# Reading a minibinder interface, swap by swap

The target is a bacterial ACT domain-containing protein, possibly just one domain of it.

Target sequence: MQSERLTEFSIYLAQRPGELAGLLEASAAAGVNIHGLCVTEYKDKGLVRLIAEPEEAMRHVCESMVESGVGPVVESPVIAFDIENRPGALRDVAVGLADARINIQYVYFTTPSPGRGSRAVIRVDDLTRGVEAINALEWPDHAVK

Its site includes an exposed strand from Val73 to Pro77, a neighbouring helix bearing Glu63 and Val66, a patch around Tyr12, Tyr42 and Lys43, and a polar stretch from Arg123 to Arg129.

The 63-residue starting binder: SEIVYMNITYVKEGKKSYLRVEVYFNEDDKDDKETVRIRAMKKGKKASVDVSGVDIEVERIED

A model of the two together, with the target as the first chain:
Amino acid sequence: MQSERLTEFSIYLAQRPGELAGLLEASAAAGVNIHGLCVTEYKDKGLVRLIAEPEEAMRHVCESMVESGVGPVVESPVIAFDIENRPGALRDVAVGLADARINIQYVYFTTPSPGRGSRAVIRVDDLTRGVEAINALEWPDHAVK
Amino acid sequence: SEIVYMNITYVKEGKKSYLRVEVYFNEDDKDDKETVRIRAMKKGKKASVDVSGVDIEVERIED
């Protein structure tokens, strides 16, 4: 199975209505296409994690937002990989990483795009070993059947 | 994860300024880093961020 390192943007937003919409509006105005997004909470802030293209355009949006008082903003390497949409697919990944003694910090998914299905996006506590462990996982090969 | 080292840079480009914190987790993989950008803060203000499960807090002590 093939995996890819991607840059994830994590944006800390005030806990107020409209803050996420403002981020998304700024991204769209810059021509940024968001492929995957997850919203959680960290202390007294909302935390938005996202994968977007073009990466540099999203970086500029984030830099402008930081200057205006939004943030912090974090760029993090994450692992993206194709995952079958079936019962037990995530369990298989979680078991494989646990066997390698790698902790999963979070997981979310991308939307499908032309020529590419949805991918899992994962942050682990050891990125290099995480890539190796995910690449070593045995997956059913639908094309072989 | 354990932090191996950090680089802290004050970035000023024209009228734009922010603190950039680069956090490294692996000496042999320089691409395994997280980059934090934090706006300039007023004295006594704090910013908190989670970096691979490590809680980092930055506080402006003096003007």

The binder's third strand pairs with the exposed target strand, while its fourth runs past the tyrosines. A script chooses the swaps, and each candidate is compared with the working design, the best so far. All structures and binding outcomes here are predictions from modelled interfaces, not measurements.

## 1. S48F + V49I

Q: What does S48F + V49I, in the binder's fourth strand, do?

A: The modelled interaction gets weaker. Binder Ser48 hydrogen-bonds to target Lys43, whereas phenylalanine can only lean against it. Binder Ile49 keeps valine's contact with target Tyr12 and adds Pro72 and a backbone bond to Tyr42, but binder Asp32 loses its salt bridge to target Arg123. The polar losses may outweigh the gains, though neither swap is tested alone.

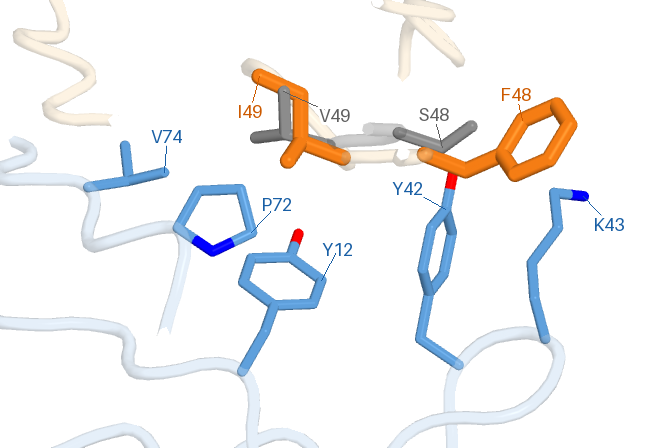
S48F + V49I near target Tyr12, Tyr42, Lys43 and Pro72, with old side chains gray, new ones orange and target residues blue. Dashes in these pictures mark polar contacts in a single prediction; the description keeps to bonds found in a majority of the models.

## 2. V36I + S52A

Q: How does V36I + S52A, in the third strand and a loop, fare?

A: Predicted binding is about the same. Binder Ile36 rests on target Val74, as valine does. Binder Ala52 lacks the hydroxyl that bonds to target Arg123 but keeps its backbone bond to Gln105. The starting binder remains the working design.

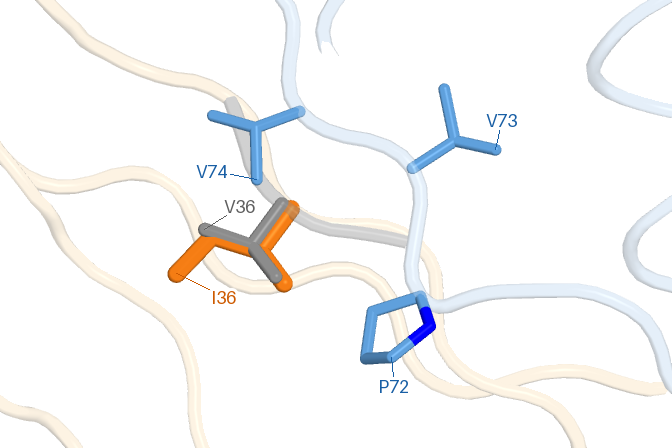
V36I beside target Pro72, Val73 and Val74.

## 3. A40L

Q: What follows from A40L, in the loop after the third strand?

A: The modelled interaction gets stronger. Binder Ala40 has no steady contact, and leucine only grazes target Val66, but the whole binder settles differently. Its Lys16 now meets target Glu63, its Phe25 meets Asp126, and its Glu34 bonds to the backbone of Leu127, while its Asp29 gives up a salt bridge to Arg5.

The strand pairing also slides, so that binder Arg37 takes over from Thr35 opposite target Glu75. The gain probably comes from this new seating more than from leucine's own contact. A40L joins the working design.

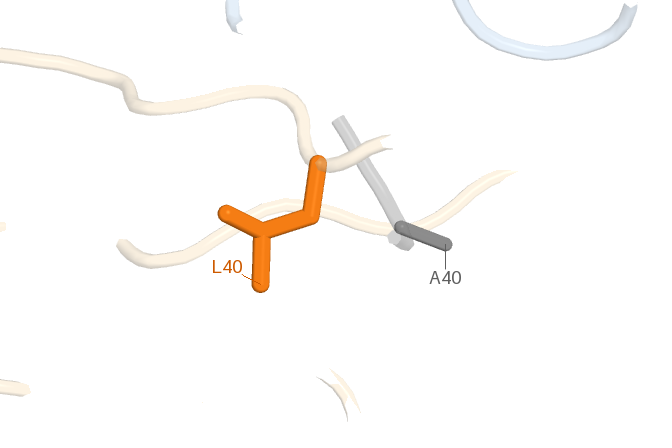
A40L, with the old binder laid onto the new pose.

## 4. S1N + S48V

Q: Does S1N + S48V, at the N-terminus and in the fourth strand, matter?

A: The modelled interaction holds level. Binder residue 1 trades a hydrogen bond to target Arg129 for one to Asp126, and binder residue 48 moves its contact from target Lys43 to Tyr42. These exchanges appear roughly even, and the swaps are not kept.

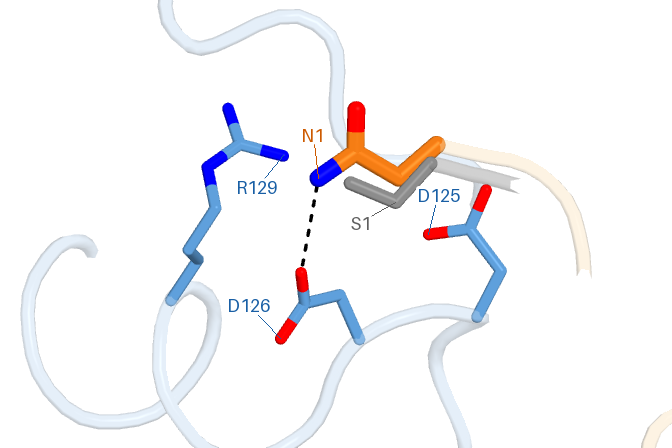
S1N near target Asp125, Asp126 and Arg129.

## 5. A47L

Q: What happens with A47L, in the fourth strand?

A: The modelled interaction becomes far weaker, with no reliable placement of the binder. In the working design, binder Ala47 sits against target Pro72. A methyl group apparently fits there, while leucine's branched chain probably crowds the proline. Without a trustworthy structure, that remains an inference.

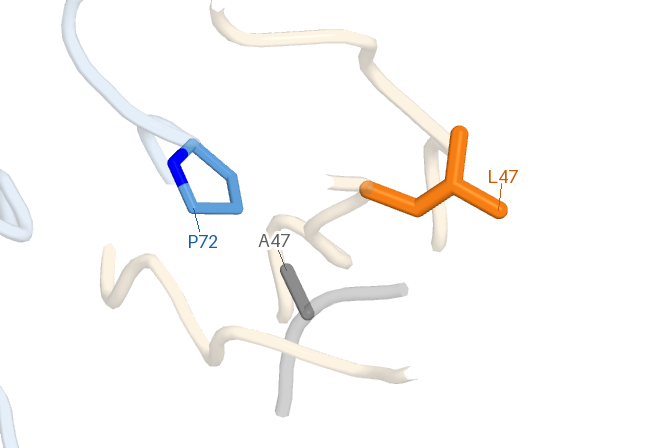
A47L at target Pro72, with the variant laid onto the earlier pose.

## 6. E34D

Q: What is the effect of E34D, in the third strand?

A: There is no real change in predicted strength. Like glutamate, binder Asp34 forms a salt bridge with target Arg123, touches Leu127 and bonds to its backbone. The shorter acid seems to do the same job, and the working design keeps Glu34.

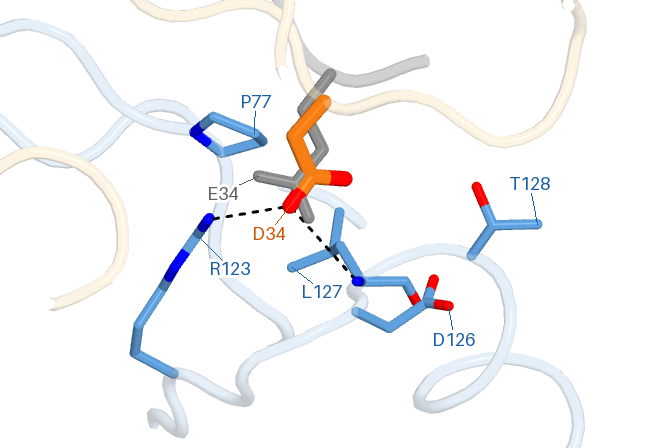
E34D among target Arg123, Asp126, Leu127 and Thr128.

## 7. K16R

Q: How does K16R, in the second strand, compare?

A: The modelled interaction stays much as it is. Binder Arg16 preserves lysine's salt bridge to target Glu63, adds one to Glu56 and hydrogen-bonds to His60. Exposed polar contacts compete with water, which may be why the additions bring no clear benefit. Lys16 stays.

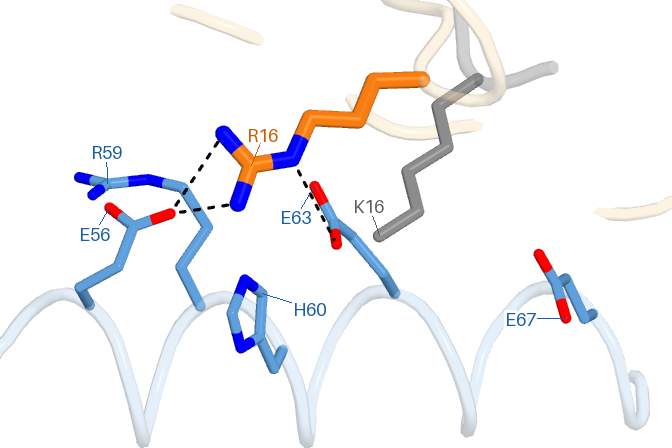
K16R facing target Glu56, His60 and Glu63.

## 8. M41R + D50L

Q: What comes of M41R + D50L, in a loop and the fourth strand?

A: Predicted binding is much weaker, and the binder finds no dependable position. In the working design, binder Met41 lies along the uncharged target stretch Gly69, Val70, Gly71 and Pro72, a plausible mismatch for arginine. Binder Asp50 has a salt bridge to target Arg49 that leucine cannot make. This candidate alone cannot separate the two effects.

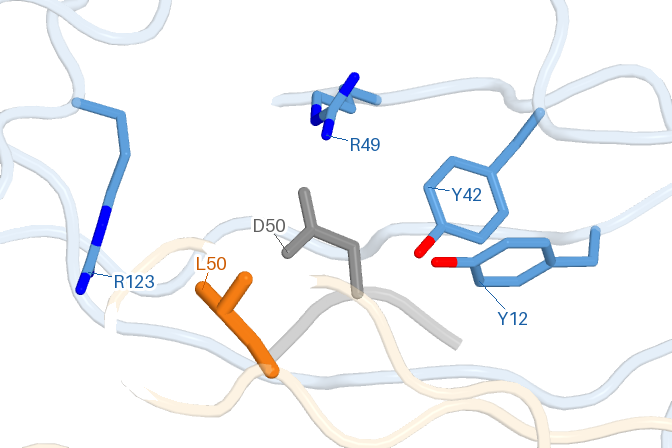
D50L near target Tyr12, Tyr42 and Arg49, with the variant laid onto the earlier pose.

## 9. R37K

Q: Where does R37K, in the third strand, lead?

A: It leaves the modelled interaction essentially unchanged. Binder Arg37 pairs backbone to backbone with target Glu75, and lysine preserves that bond while resting against Glu75, near the like-charged Arg59. A main-chain bond can survive a change of side chain, which may explain the tie. Arg37 is retained.

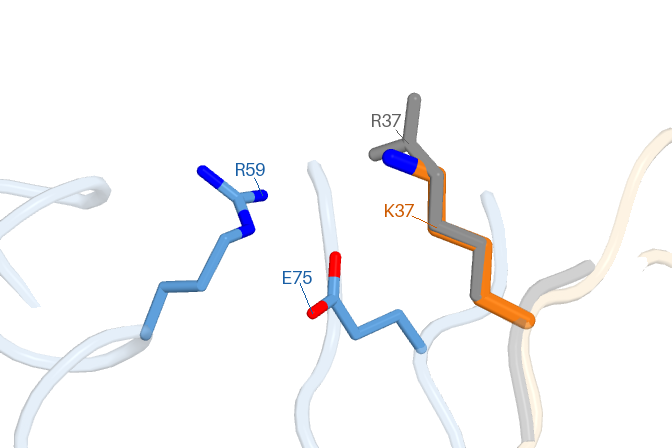
R37K beside target Arg59 and Glu75.

## 10. D50E

Q: What does D50E, in the fourth strand, change?

A: The modelled interaction is about as strong as before. Binder Glu50 repeats aspartate's backbone bond to target Tyr12, its contact with Tyr42 and its salt bridge to Arg49. The site evidently has room for the longer acid, but the swap is not adopted.

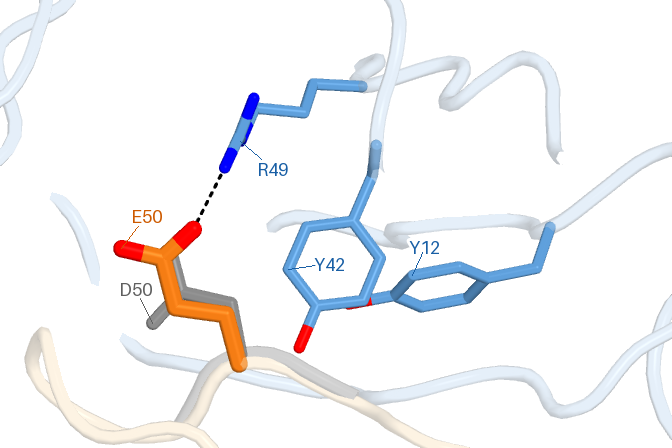
D50E with target Tyr12, Tyr42 and Arg49.

## 11. D32S + K42R

Q: How do the loop swaps D32S + K42R turn out?

A: Predicted strength hardly moves. Binder Ser32 drops aspartate's hydrogen bond to target Thr128. Binder Lys42 only brushes target Val66 and Glu67, and arginine brushes just Val66. Both positions look peripheral, and neither swap is kept.

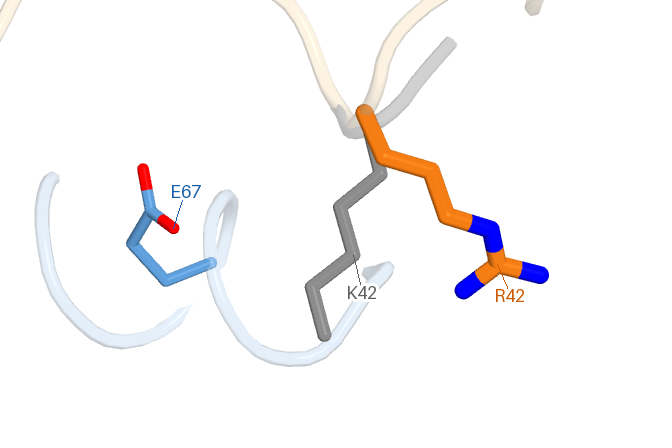
K42R near target Glu67.

## 12. D32N

Q: And what about the loop swap D32N?

A: The modelled interaction neither strengthens nor weakens appreciably. Binder Asn32 keeps the hydrogen bond to target Thr128 and adds one to Asp126, as its amide can donate where aspartate only accepts. With serine also tolerated, this position seems to contribute little. Asp32 remains.

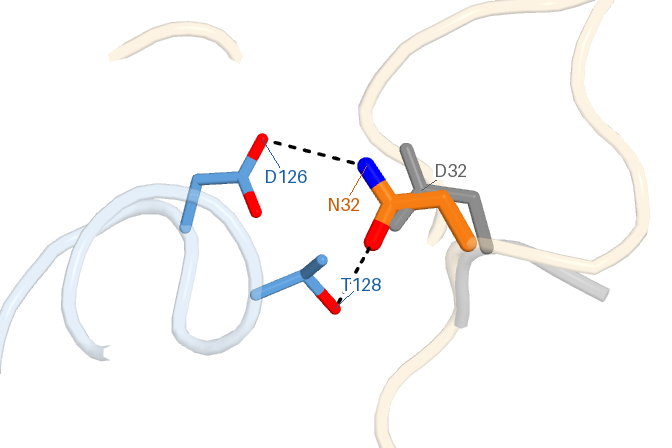
D32N beside target Asp126 and Thr128.

## 13. F25Y + D50L

Q: What results from F25Y + D50L, in a loop and the fourth strand?

A: This pair strengthens the modelled interaction. Binder Tyr25 keeps phenylalanine's contact with target Asp126, also touches Asp125, and gains a hydrogen bond to the Asp125 backbone. Binder Leu50 gives up the salt bridge to target Arg49 but holds the backbone bond to Tyr12 and lies against Tyr42, whose ring suits a nonpolar neighbour. Binder Ser48 also regains its bond to target Lys43.

Either swap could supply the gain, and both enter the working design. Since Leu50 is accommodated here, M41R becomes the likelier cause of candidate 8's result.

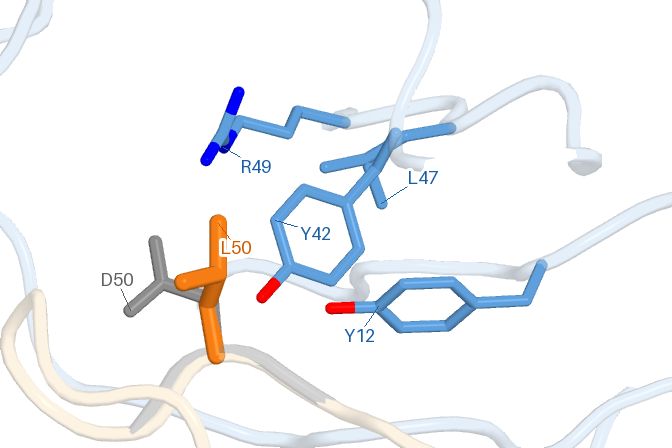
D50L among target Tyr12, Tyr42, Leu47 and Arg49.

## 14. K16L + E34Q

Q: How does K16L + E34Q, in the second and third strands, perform?

A: The modelled interaction weakens. Binder Leu16 still touches target Glu63 but offers it no opposite charge. Binder Gln34 reduces the salt bridge with target Arg123 to a hydrogen bond, and binder Ser52 loses its backbone bond to target Gln105. Removing complementary charges plausibly costs more than is gained by easing repulsion between binder Glu34 and target Asp126, though each swap's share is unknown.

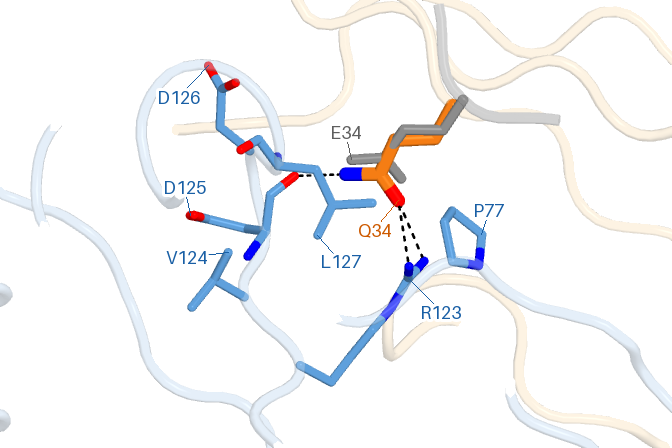
E34Q near target Arg123, Asp125, Asp126 and Leu127.

## 15. K16R + M41G

Q: What does K16R + M41G, in the second strand and a loop, bring?

A: A large drop in modelled strength. The binder moves, and neither new residue holds a steady contact. Binder residue 16 leaves target Glu63, while binder Gly41 has no side chain to replace methionine along target Gly69, Val70 and Gly71. Binder Asp55 also loses its salt bridge to target Lys43. K16R alone is neutral in an earlier design, so suspicion again falls on losing Met41.

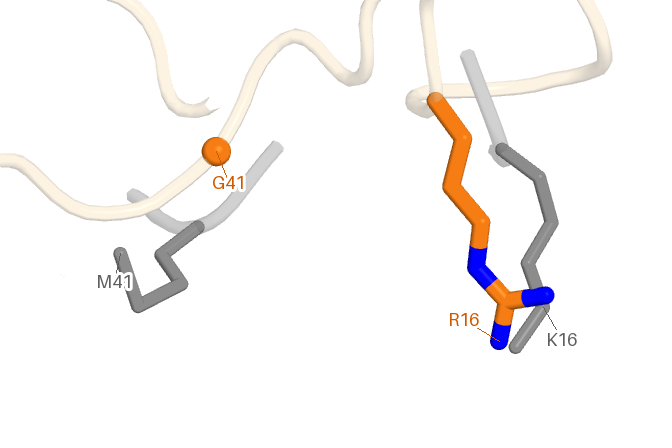
K16R + M41G, with the old binder laid onto the new pose.

## 16. K16R + V36D

Q: What happens under K16R + V36D, in the second and third strands?

A: The modelled interaction comes out weaker. Binder Arg16 forms salt bridges with target Glu56 and Glu63, and binder Asp36 adds a hydrogen bond to valine's contact with target Ser76. However, binder Ser52 loses its bond to target Gln105, and binder Asp55 its bridge to Lys43. Placing a charge without a partner at position 36 may be costly, although that swap is not isolated.

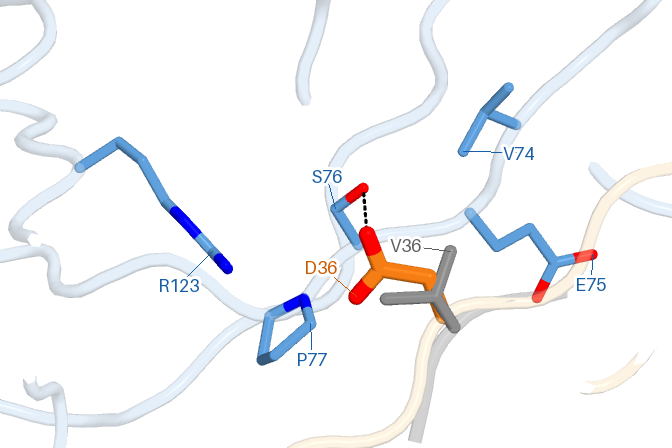
V36D beside target Val74, Glu75, Ser76 and Arg123.

## 17. E34D + V36D

Q: How does E34D + V36D, both in the third strand, fare?

A: Predicted binding is roughly unchanged. Binder Asp34 lets go of target Arg123 and bonds to the backbones of Asp126 and Leu127. Binder Asp36 takes over the Arg123 salt bridge while also bonding to target Ser76. Having a charged partner may be why Asp36 is tolerated this time, and the link from binder Asp55 to target Lys43 survives too. The swaps are not kept.

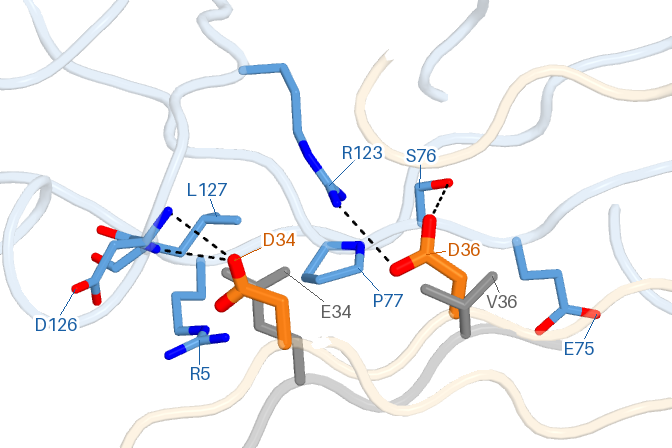
E34D + V36D around target Ser76, Arg123, Asp126 and Leu127.

## What this target wants

The best design is candidate 13, which carries F25Y + A40L + D50L. It has a confidently predicted interface and a stronger modelled interaction than the start.

Final sequence: SEIVYMNITYVKEGKKSYLRVEVYYNEDDKDDKETVRIRLMKKGKKASVLVSGVDIEVERIED

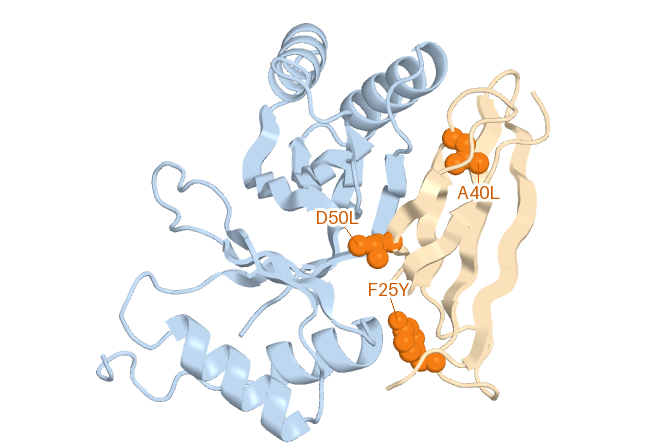
The final complex, with the target pale blue, the binder pale orange and side chains that differ from the start as orange spheres.

The predictions favor the seating that arrives with binder Leu40. In it, binder Arg37 and Arg39 pair through their backbones with target Glu75 and Val73, and Arg39 also forms salt bridges with Glu63 and Glu75. Binder Ile38 and Val49 supply nonpolar cover for target Val74.

Around this core, the models favor a long, uncharged binder side chain, Met41, along target Gly69 to Gly71, and a small one, Ala47, against Pro72. They prefer binder Tyr25 and Leu50 as a pair, beside target Asp125 and Tyr42 respectively. Target Arg123 appears to want an acid at binder position 34 or 36, Glu63 suits a basic residue at 16, and Lys43 is met by binder Ser48 and Asp55.

The predictions argue against bulk at binder position 47 and, less directly, against replacing Met41, neutralizing positions 16 and 34 together, enlarging 48 and 49 together, or leaving an acid unpaired at 36. Extra polar contacts at the rim, such as those from binder Arg16 or Asn32, bring no clear predicted gain.